An acidic surface built largely from loops poses an awkward chemical problem for a binder. Its carboxylates are comfortable in water, and covering them costs energy unless new polar partners take the water's place. The site considered here, on a bacterial Immunity protein Imm33 domain-containing protein, was a surface of this kind.

The target sequence, possibly one domain of the protein: MAKKFRLKAEDIKPLATGRGACFATDMITCNGKLVGFMYREAPDGPEDSGWRFMAGLEDQDYMDDPANHDVYDVNTIANYDPSIVPLLDEPEGSVFERTPGTKNFRPVTDWAPPED

The starting design, a helical minibinder of 76 residues: QRRYADLSSGDLDAMFAALRAARRELRQRKAAGIDDDETAEVRRFVREARGAIRIYMILKARGDEEGIEELRRRYQ

Modelled complex:
Amino acid sequence: MAKKFRLKAEDIKPLATGRGACFATDMITCNGKLVGFMYREAPDGPEDSGWRFMAGLEDQDYMDDPANHDVYDVNTIANYDPSIVPLLDEPEGSVFERTPGTKNFRPVTDWAPPED
Amino acid sequence: QRRYADLSSGDLDAMFAALRAARRELRQRKAAGIDDDETAEVRRFVREARGAIRIYMILKARGDEEGIEELRRRYQ
């Protein structure tokens, strides 16, 4: 079934253009949640920035279902949540978690992306 | 009993379902303390399926139909 995105393509502004593609969960693009957790891993293919964005509210069953994810231009996710923009140049291996109720993120250590 | 759909099917819905099921299986095995040869095979399948699905999504977003067809042939 077609996803019901909260932003229209015509309303996307150039906040973080030229940064390639990323993956994000539907909680951000369809359910109105801000990015709560973001990390950068090795790119999975051409033009993949390596960035992965989630609301931080997803349980493991939600995260395990590929249908709950999609590919976007990084600029698109920046339009859903501009607070990520200052972090987008951070290198592969970076992990950030939002301080709840704020626009600020803190680095996360001792966490690695699931291999699987 | 077959636990996973074959990636070679080329059917995206089947691949999504298989990946979801395989990830659930890995969690169950981890919770049970099981890390045998069968668990290693499930883990390998998950890694390969995840990679294929992510590449497919990027190719689809770009409209790269030749890349998609090549990917499908690889997994038939």

All structures were computed, as was every verdict on whether a mutation strengthened, weakened or preserved binding; nothing was measured. Each candidate carried one mutation in the binder and was compared with the baseline, the best design up to that point.

The first candidate, p.Met57Ile, altered a methionine on helix 3 that rested against the target's Phe23 and Val71. It was far inferior by the score, and the complex could no longer be modelled with confidence. Both side chains are hydrophobic, so shape probably mattered: isoleucine branches near the backbone and lacks methionine's flexible reach.

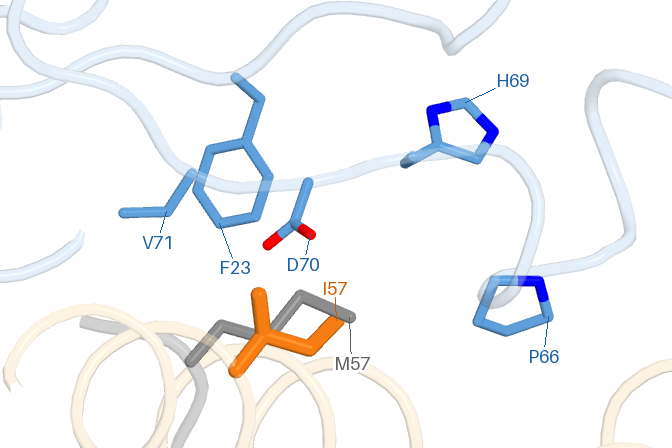
The binder's p.Met57Ile is shown with the old side chain in gray, the new one in orange, and target residues including Phe23, His69 and Val71 in blue. In every panel, a dashed line is a polar contact in that particular model; the text follows the consensus of the predictions, so the two can differ.

In p.Arg54Thr, helix 3 gave up an arginine that leaned on the target's Phe23 and Asp44 and formed salt bridges with its Glu41 and Asp44, close to the like charge of target Arg52. The score placed this candidate far below the baseline. No reliable pose emerged, plausibly because a short, neutral threonine could neither pair with the acids nor cover the aromatic ring.

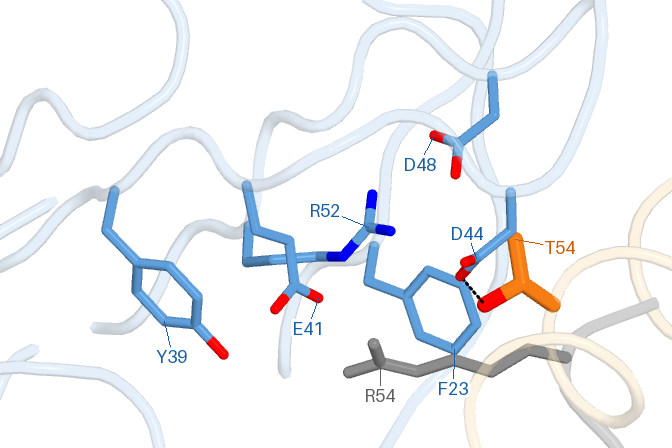
The p.Arg54Thr site appears with target Phe23, Glu41, Asp44 and Arg52.

Farther along helix 3, p.Arg62Met replaced a side chain that only grazed the target's Pro46 and Glu47. The result was equivalent by the score, and the starting design remained the baseline. Methionine lay against target Glu47, with a few small contact changes elsewhere, but apparently offered little net advantage.

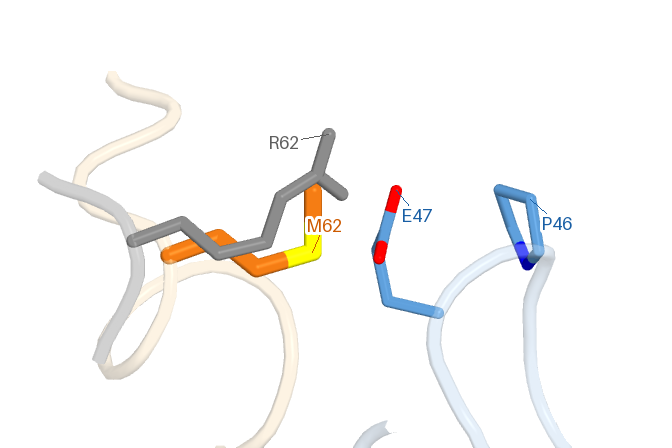
Target Pro46 and Glu47 are drawn beside p.Arg62Met.

The mutation p.Asp6Leu fell on helix 1, where the aspartate had no lasting contact with the target. This candidate was superior by the score and became the baseline. Leucine had no lasting contact either. Elsewhere, binder Arg54 gained contact with target Arg52 and binder Met57 with target Asp70, while binder Ile53 left target Pro66. These shifts did not clearly explain the gain; removing a negative charge may have suited the acidic target, or leucine may have steadied the helix.

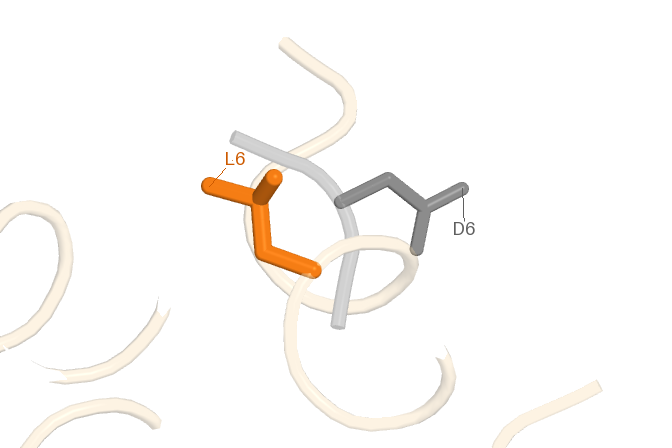
For p.Asp6Leu, the old binder is overlaid on the new pose, with no target residue near enough to draw.

With p.Arg50Lys, lysine took the place of a helix 3 arginine that formed a salt bridge with target Glu41. By the score, the candidate was far inferior. The bridge gave way to a hydrogen bond with the backbone of target Pro114, and the contacts of helix 2 were rearranged. Positive charge alone seemed insufficient, perhaps because the bridge depended on arginine's longer reach and broad guanidinium group.

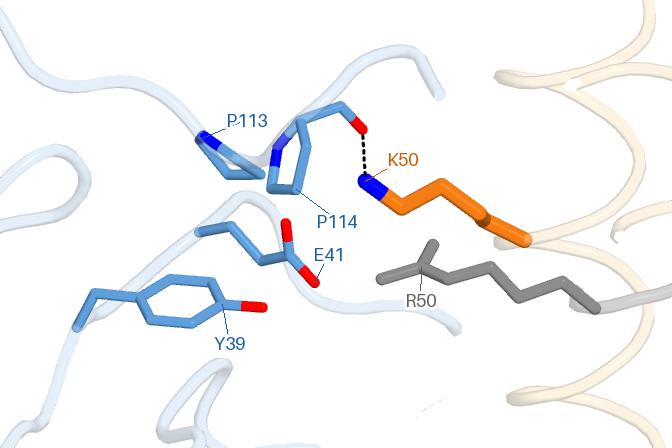
The view of p.Arg50Lys includes target Tyr39, Glu41, Pro113 and Pro114.

On helix 2, p.Phe16Tyr added a hydroxyl to a ring that sat against the target's Pro66 and Ala67. It proved far inferior by the score. Tyrosine touched the same two residues, so the contacts did not account for the drop. One possibility was that the hydroxyl lost water without finding a hydrogen-bond partner.

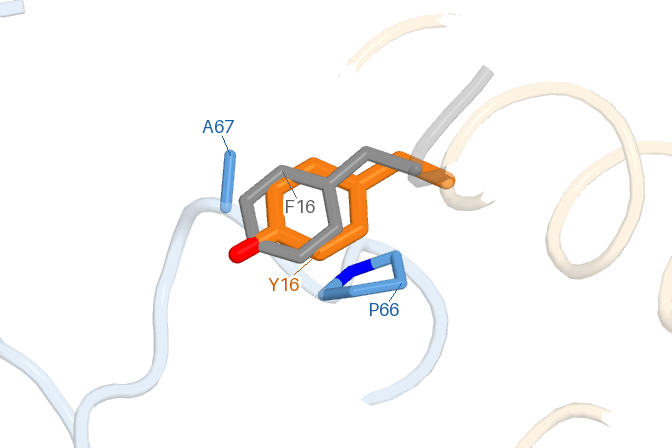
Target Pro66 and Ala67 accompany p.Phe16Tyr.

One turn along, p.Arg20Tyr exchanged an arginine that lay against target Asp65 and formed a salt bridge with it. This candidate scored as greatly inferior to the baseline, and its placement on the target was uncertain. Tyrosine could not supply the charge pair, and its rigid ring may also have fitted poorly.

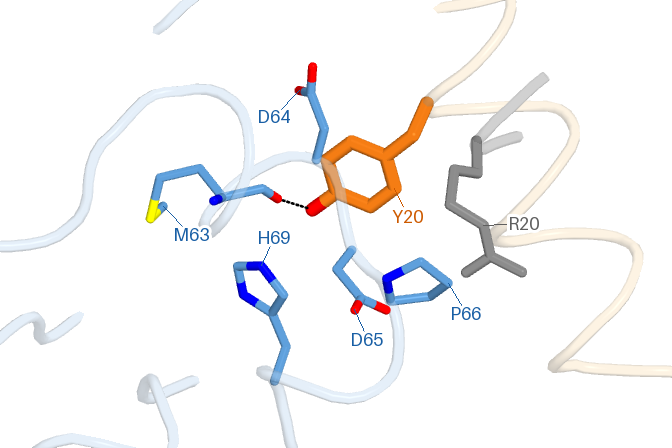
Around p.Arg20Tyr, the target residues drawn include Asp64, Asp65 and Pro66.

The candidate carrying p.Arg62Leu changed an arginine that, in the current baseline, touched target Glu47 and formed a salt bridge with it. It was superior by the score, so Leu62 joined Leu6 in the baseline binder. Leucine settled against both Pro46 and Glu47 of the target, and binder Ile58 gained contacts with target Asp44 and Pro46. Target Asp116 meanwhile traded contact with binder Leu26 for binder Arg50. A compact nonpolar group probably suited the proline-bearing loop. Methionine had brought no gain in the earlier background, which suggested that shape counted as well as hydrophobicity.

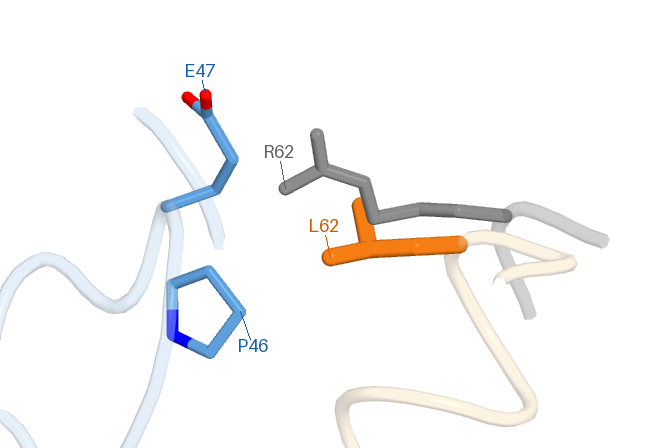
The mutation p.Arg62Leu is shown next to target Pro46 and Glu47.

In p.Val46Ile, a helix 3 valine touching target Asp116 grew by one carbon. The candidate was inferior by the score. Isoleucine kept that contact, but binder Arg50 lost its own with the same aspartate, and the salt bridges from binder Arg47 to target Glu115 and from binder Arg27 to target Asp61 disappeared. The added bulk may have nudged the end of the target chain out of place.

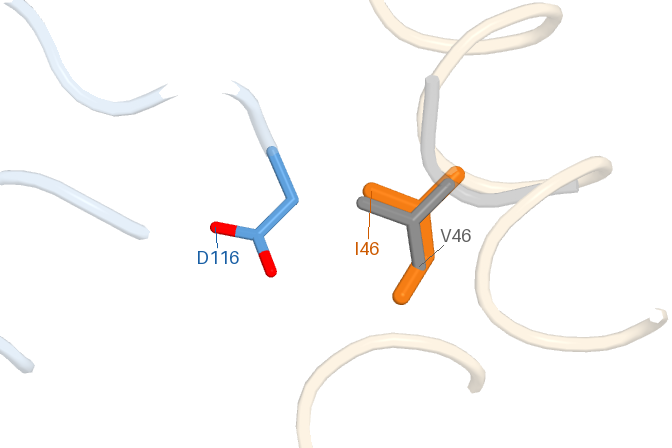
Target Asp116 is drawn with p.Val46Ile.

The mutation p.Leu19Lys put a charge on helix 2 where leucine had rested on target Pro66. The score marked it as far inferior. Lysine lay against target Asp116 instead, while binder Arg20 lost its salt bridge to target Asp65 and binder Phe16 left target Ala67. Even on an acidic target, a positive charge seemed a poor trade for nonpolar cover over the proline.

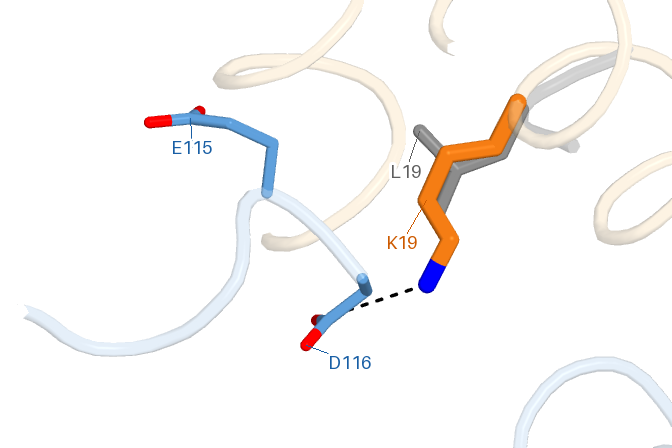
Target Glu115 and Asp116 appear with p.Leu19Lys, the old binder overlaid on the new pose.

Next, p.Arg20Asn substituted a short amide for the arginine paired with target Asp65. This design was far inferior by the score. Asparagine touched target Asp64 and hydrogen-bonded to its backbone, while binder Arg23 lost those same interactions. Together with the tyrosine result, this suggested that the position needed a long, positive side chain able to reach target Asp65.

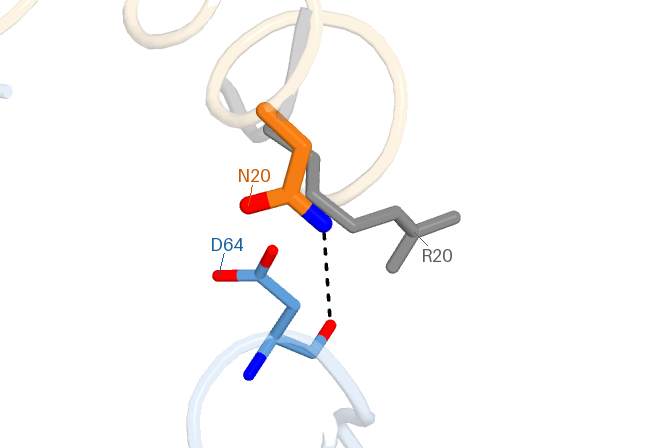
With the old binder laid over the new pose, p.Arg20Asn is shown beside target Asp64.

At the neighbouring position, p.Ala21Asp replaced an alanine that made no persistent contact with the target. By the score it was superior, and it was carried forward with the two leucines. The aspartate also stayed clear of the target, but binder Leu26 regained contact with target Asp116, and binder Arg27 with target Gln60. The benefit was presumably indirect, perhaps through pairing with nearby arginines on helix 2. Since both adding and removing an acid had now helped, net charge alone could not explain the gains.

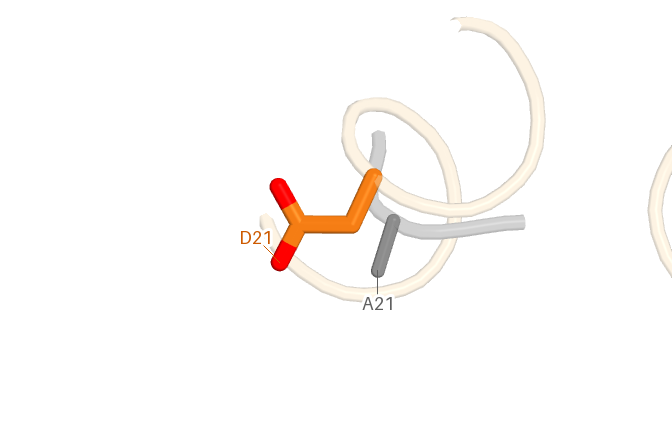
The p.Ala21Asp site is shown with no target residue close enough to draw.

The reversion p.Leu62Arg restored arginine where leucine lay against target Pro46 and Glu47. It came out inferior by the score, and leucine stayed. Arginine touched both residues and added a salt bridge to the glutamate, yet binder Ile58 and Leu59 lost contact with the proline, and binder Arg50 lost its hydrogen bond to the backbone of target Pro114. The charge pair was apparently worth less than snug packing around the loop.

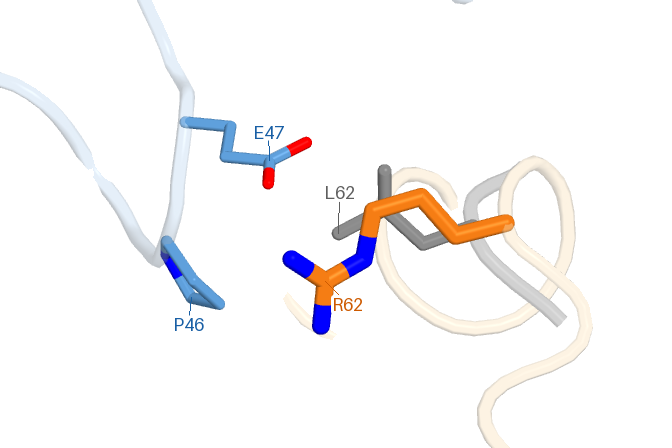
The close-up of p.Leu62Arg includes target Pro46 and Glu47.

The mutation p.Val46Ile then recurred in the baseline binder containing Asp21, where the valine still touched target Asp116. Again it was inferior by the score. Isoleucine held that contact and binder Lys30 gained a salt bridge to the aspartate, but binder Arg47 lost target Glu115, and binder Arg50 lost target Pro114 and Asp116. Similar losses in two backgrounds supported the idea that there was little spare room here.

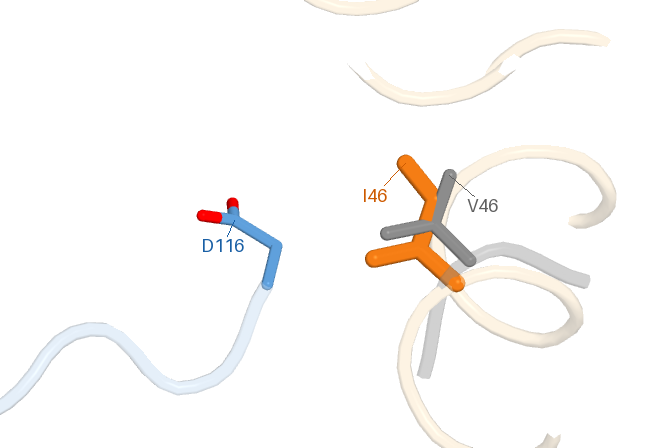
The mutation p.Val46Ile appears alongside target Asp116.

On helix 1, p.Ala5Pro changed an alanine with no stable target contact. The candidate was about level with the baseline by the score and was not kept. Proline made no stable contact either, although binder Arg50 lost its hydrogen bond to target Pro114. Proline is often tolerated near the start of a helix, which may explain the neutral result.

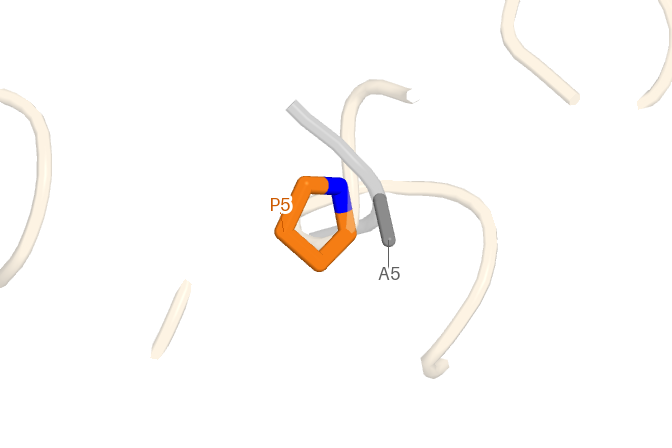
No target residue lies near enough to appear with p.Ala5Pro.

In p.Arg27Gln, glutamine replaced a helix 2 arginine that touched target Gln60 and formed a salt bridge with target Asp64. The score rated this candidate inferior. Glutamine found no steady partner and the pose shifted, parting binder Leu19 from target Pro66 and binder Arg20 from target Asp65. The arginine had probably helped hold helix 2 in register.

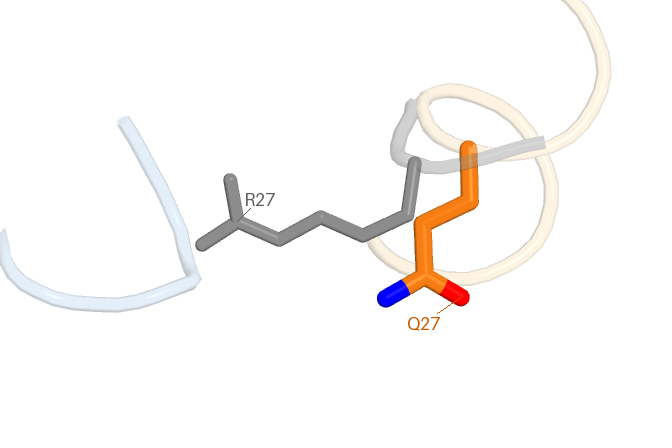
The old binder is superimposed on the new pose for p.Arg27Gln, with no target residue within drawing range.

The mutation p.Arg54Tyr placed an aromatic ring where arginine had covered target Phe23 and bridged target Glu41 and Asp44. It was far inferior by the score. Tyrosine made broad contact, including with target Ala21, Phe23 and Val71, and hydrogen-bonded to the backbone of target Pro46 and Asp48. Like threonine, however, it could not form the salt bridges, and the added contacts apparently did not compensate.

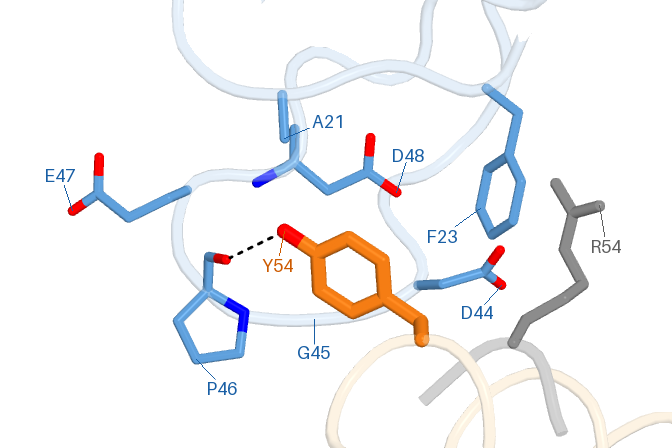
Target residues including Ala21, Phe23, Asp44, Pro46 and Asp48 surround p.Arg54Tyr.

With p.Arg50Leu, the binder exchanged an arginine that by now bridged target Glu41, hydrogen-bonded to the backbone of target Pro114 and touched target Asp116. By the score, the result was far inferior. Leucine merely brushed the aspartate, and binder Leu59 left target Pro46. Lysine and leucine had both lost the bridge to target Glu41, making that a likely shared cause.

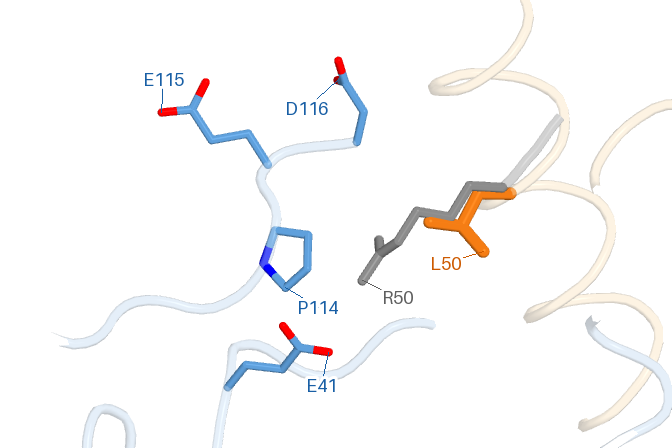
The p.Arg50Leu site is drawn with target Glu41, Pro114, Glu115 and Asp116.

The candidate bearing p.Ile58Lys changed a helix 3 isoleucine nestled among target Phe23, Asp44, Pro46 and Asp48. It was far inferior by the score and yielded no trustworthy model of the complex. Despite the nearby acids, this position probably needed a nonpolar surface against the phenylalanine and proline rings.

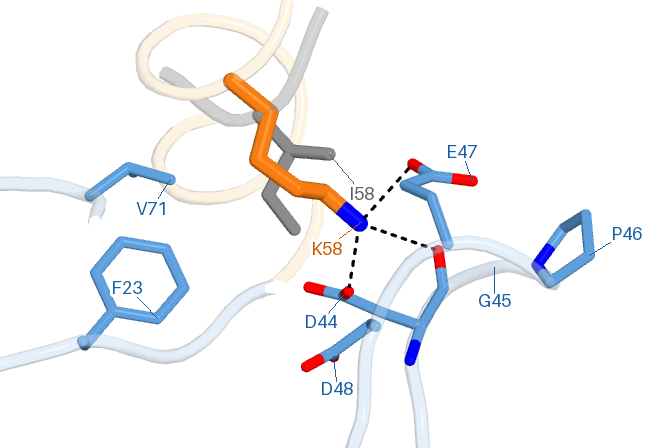
The view of p.Ile58Lys includes target Phe23, Asp44, Pro46 and Asp48.

The best design overall combined p.Asp6Leu, p.Ala21Asp and p.Arg62Leu. It was far superior to the start by the score, and its interface was predicted with confidence.

Its sequence: QRRYALLSSGDLDAMFAALRDARRELRQRKAAGIDDDETAEVRRFVREARGAIRIYMILKALGDEEGIEELRRRYQ

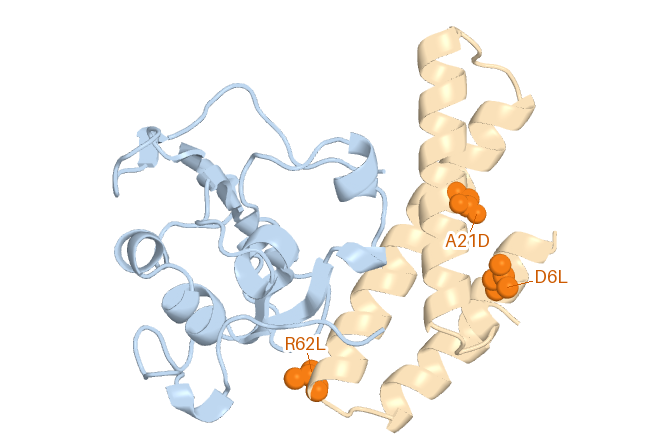
The whole final complex shows the target in pale blue and the binder in pale orange, with the side chains from p.Asp6Leu, p.Ala21Asp and p.Arg62Leu as orange spheres.

For this target, the predictions favored two helices presenting arginines to selected acids and well-fitted nonpolar side chains to the rings between them. On binder helix 3, that meant Arg50 and Arg54 facing target Glu41, the latter also bridging target Asp44. The same helix did best with a flexible Met57 and a nonpolar Ile58 over target Phe23, a compact Leu62 beside target Pro46, and a small Val46 against target Asp116. On binder helix 2, the models favored hydrophobic Phe16 and Leu19 over target Pro66, with Arg20 reaching target Asp65 and Arg27 pairing with target Asp64. Binder Arg23 added hydrogen bonds to the target backbone, though it was never varied, and binder Leu6 and Asp21 appeared to help from outside the interface.

The predictions disfavored replacing the binder's arginines at positions 20, 27, 50 and 54, even with lysine at 50. They also went against lysine at its nonpolar positions 19 and 58, a hydroxyl on the ring at 16, isoleucine at 57 and extra bulk at 46. New contacts or salt bridges did not raise predicted binding when they came at the expense of this arrangement.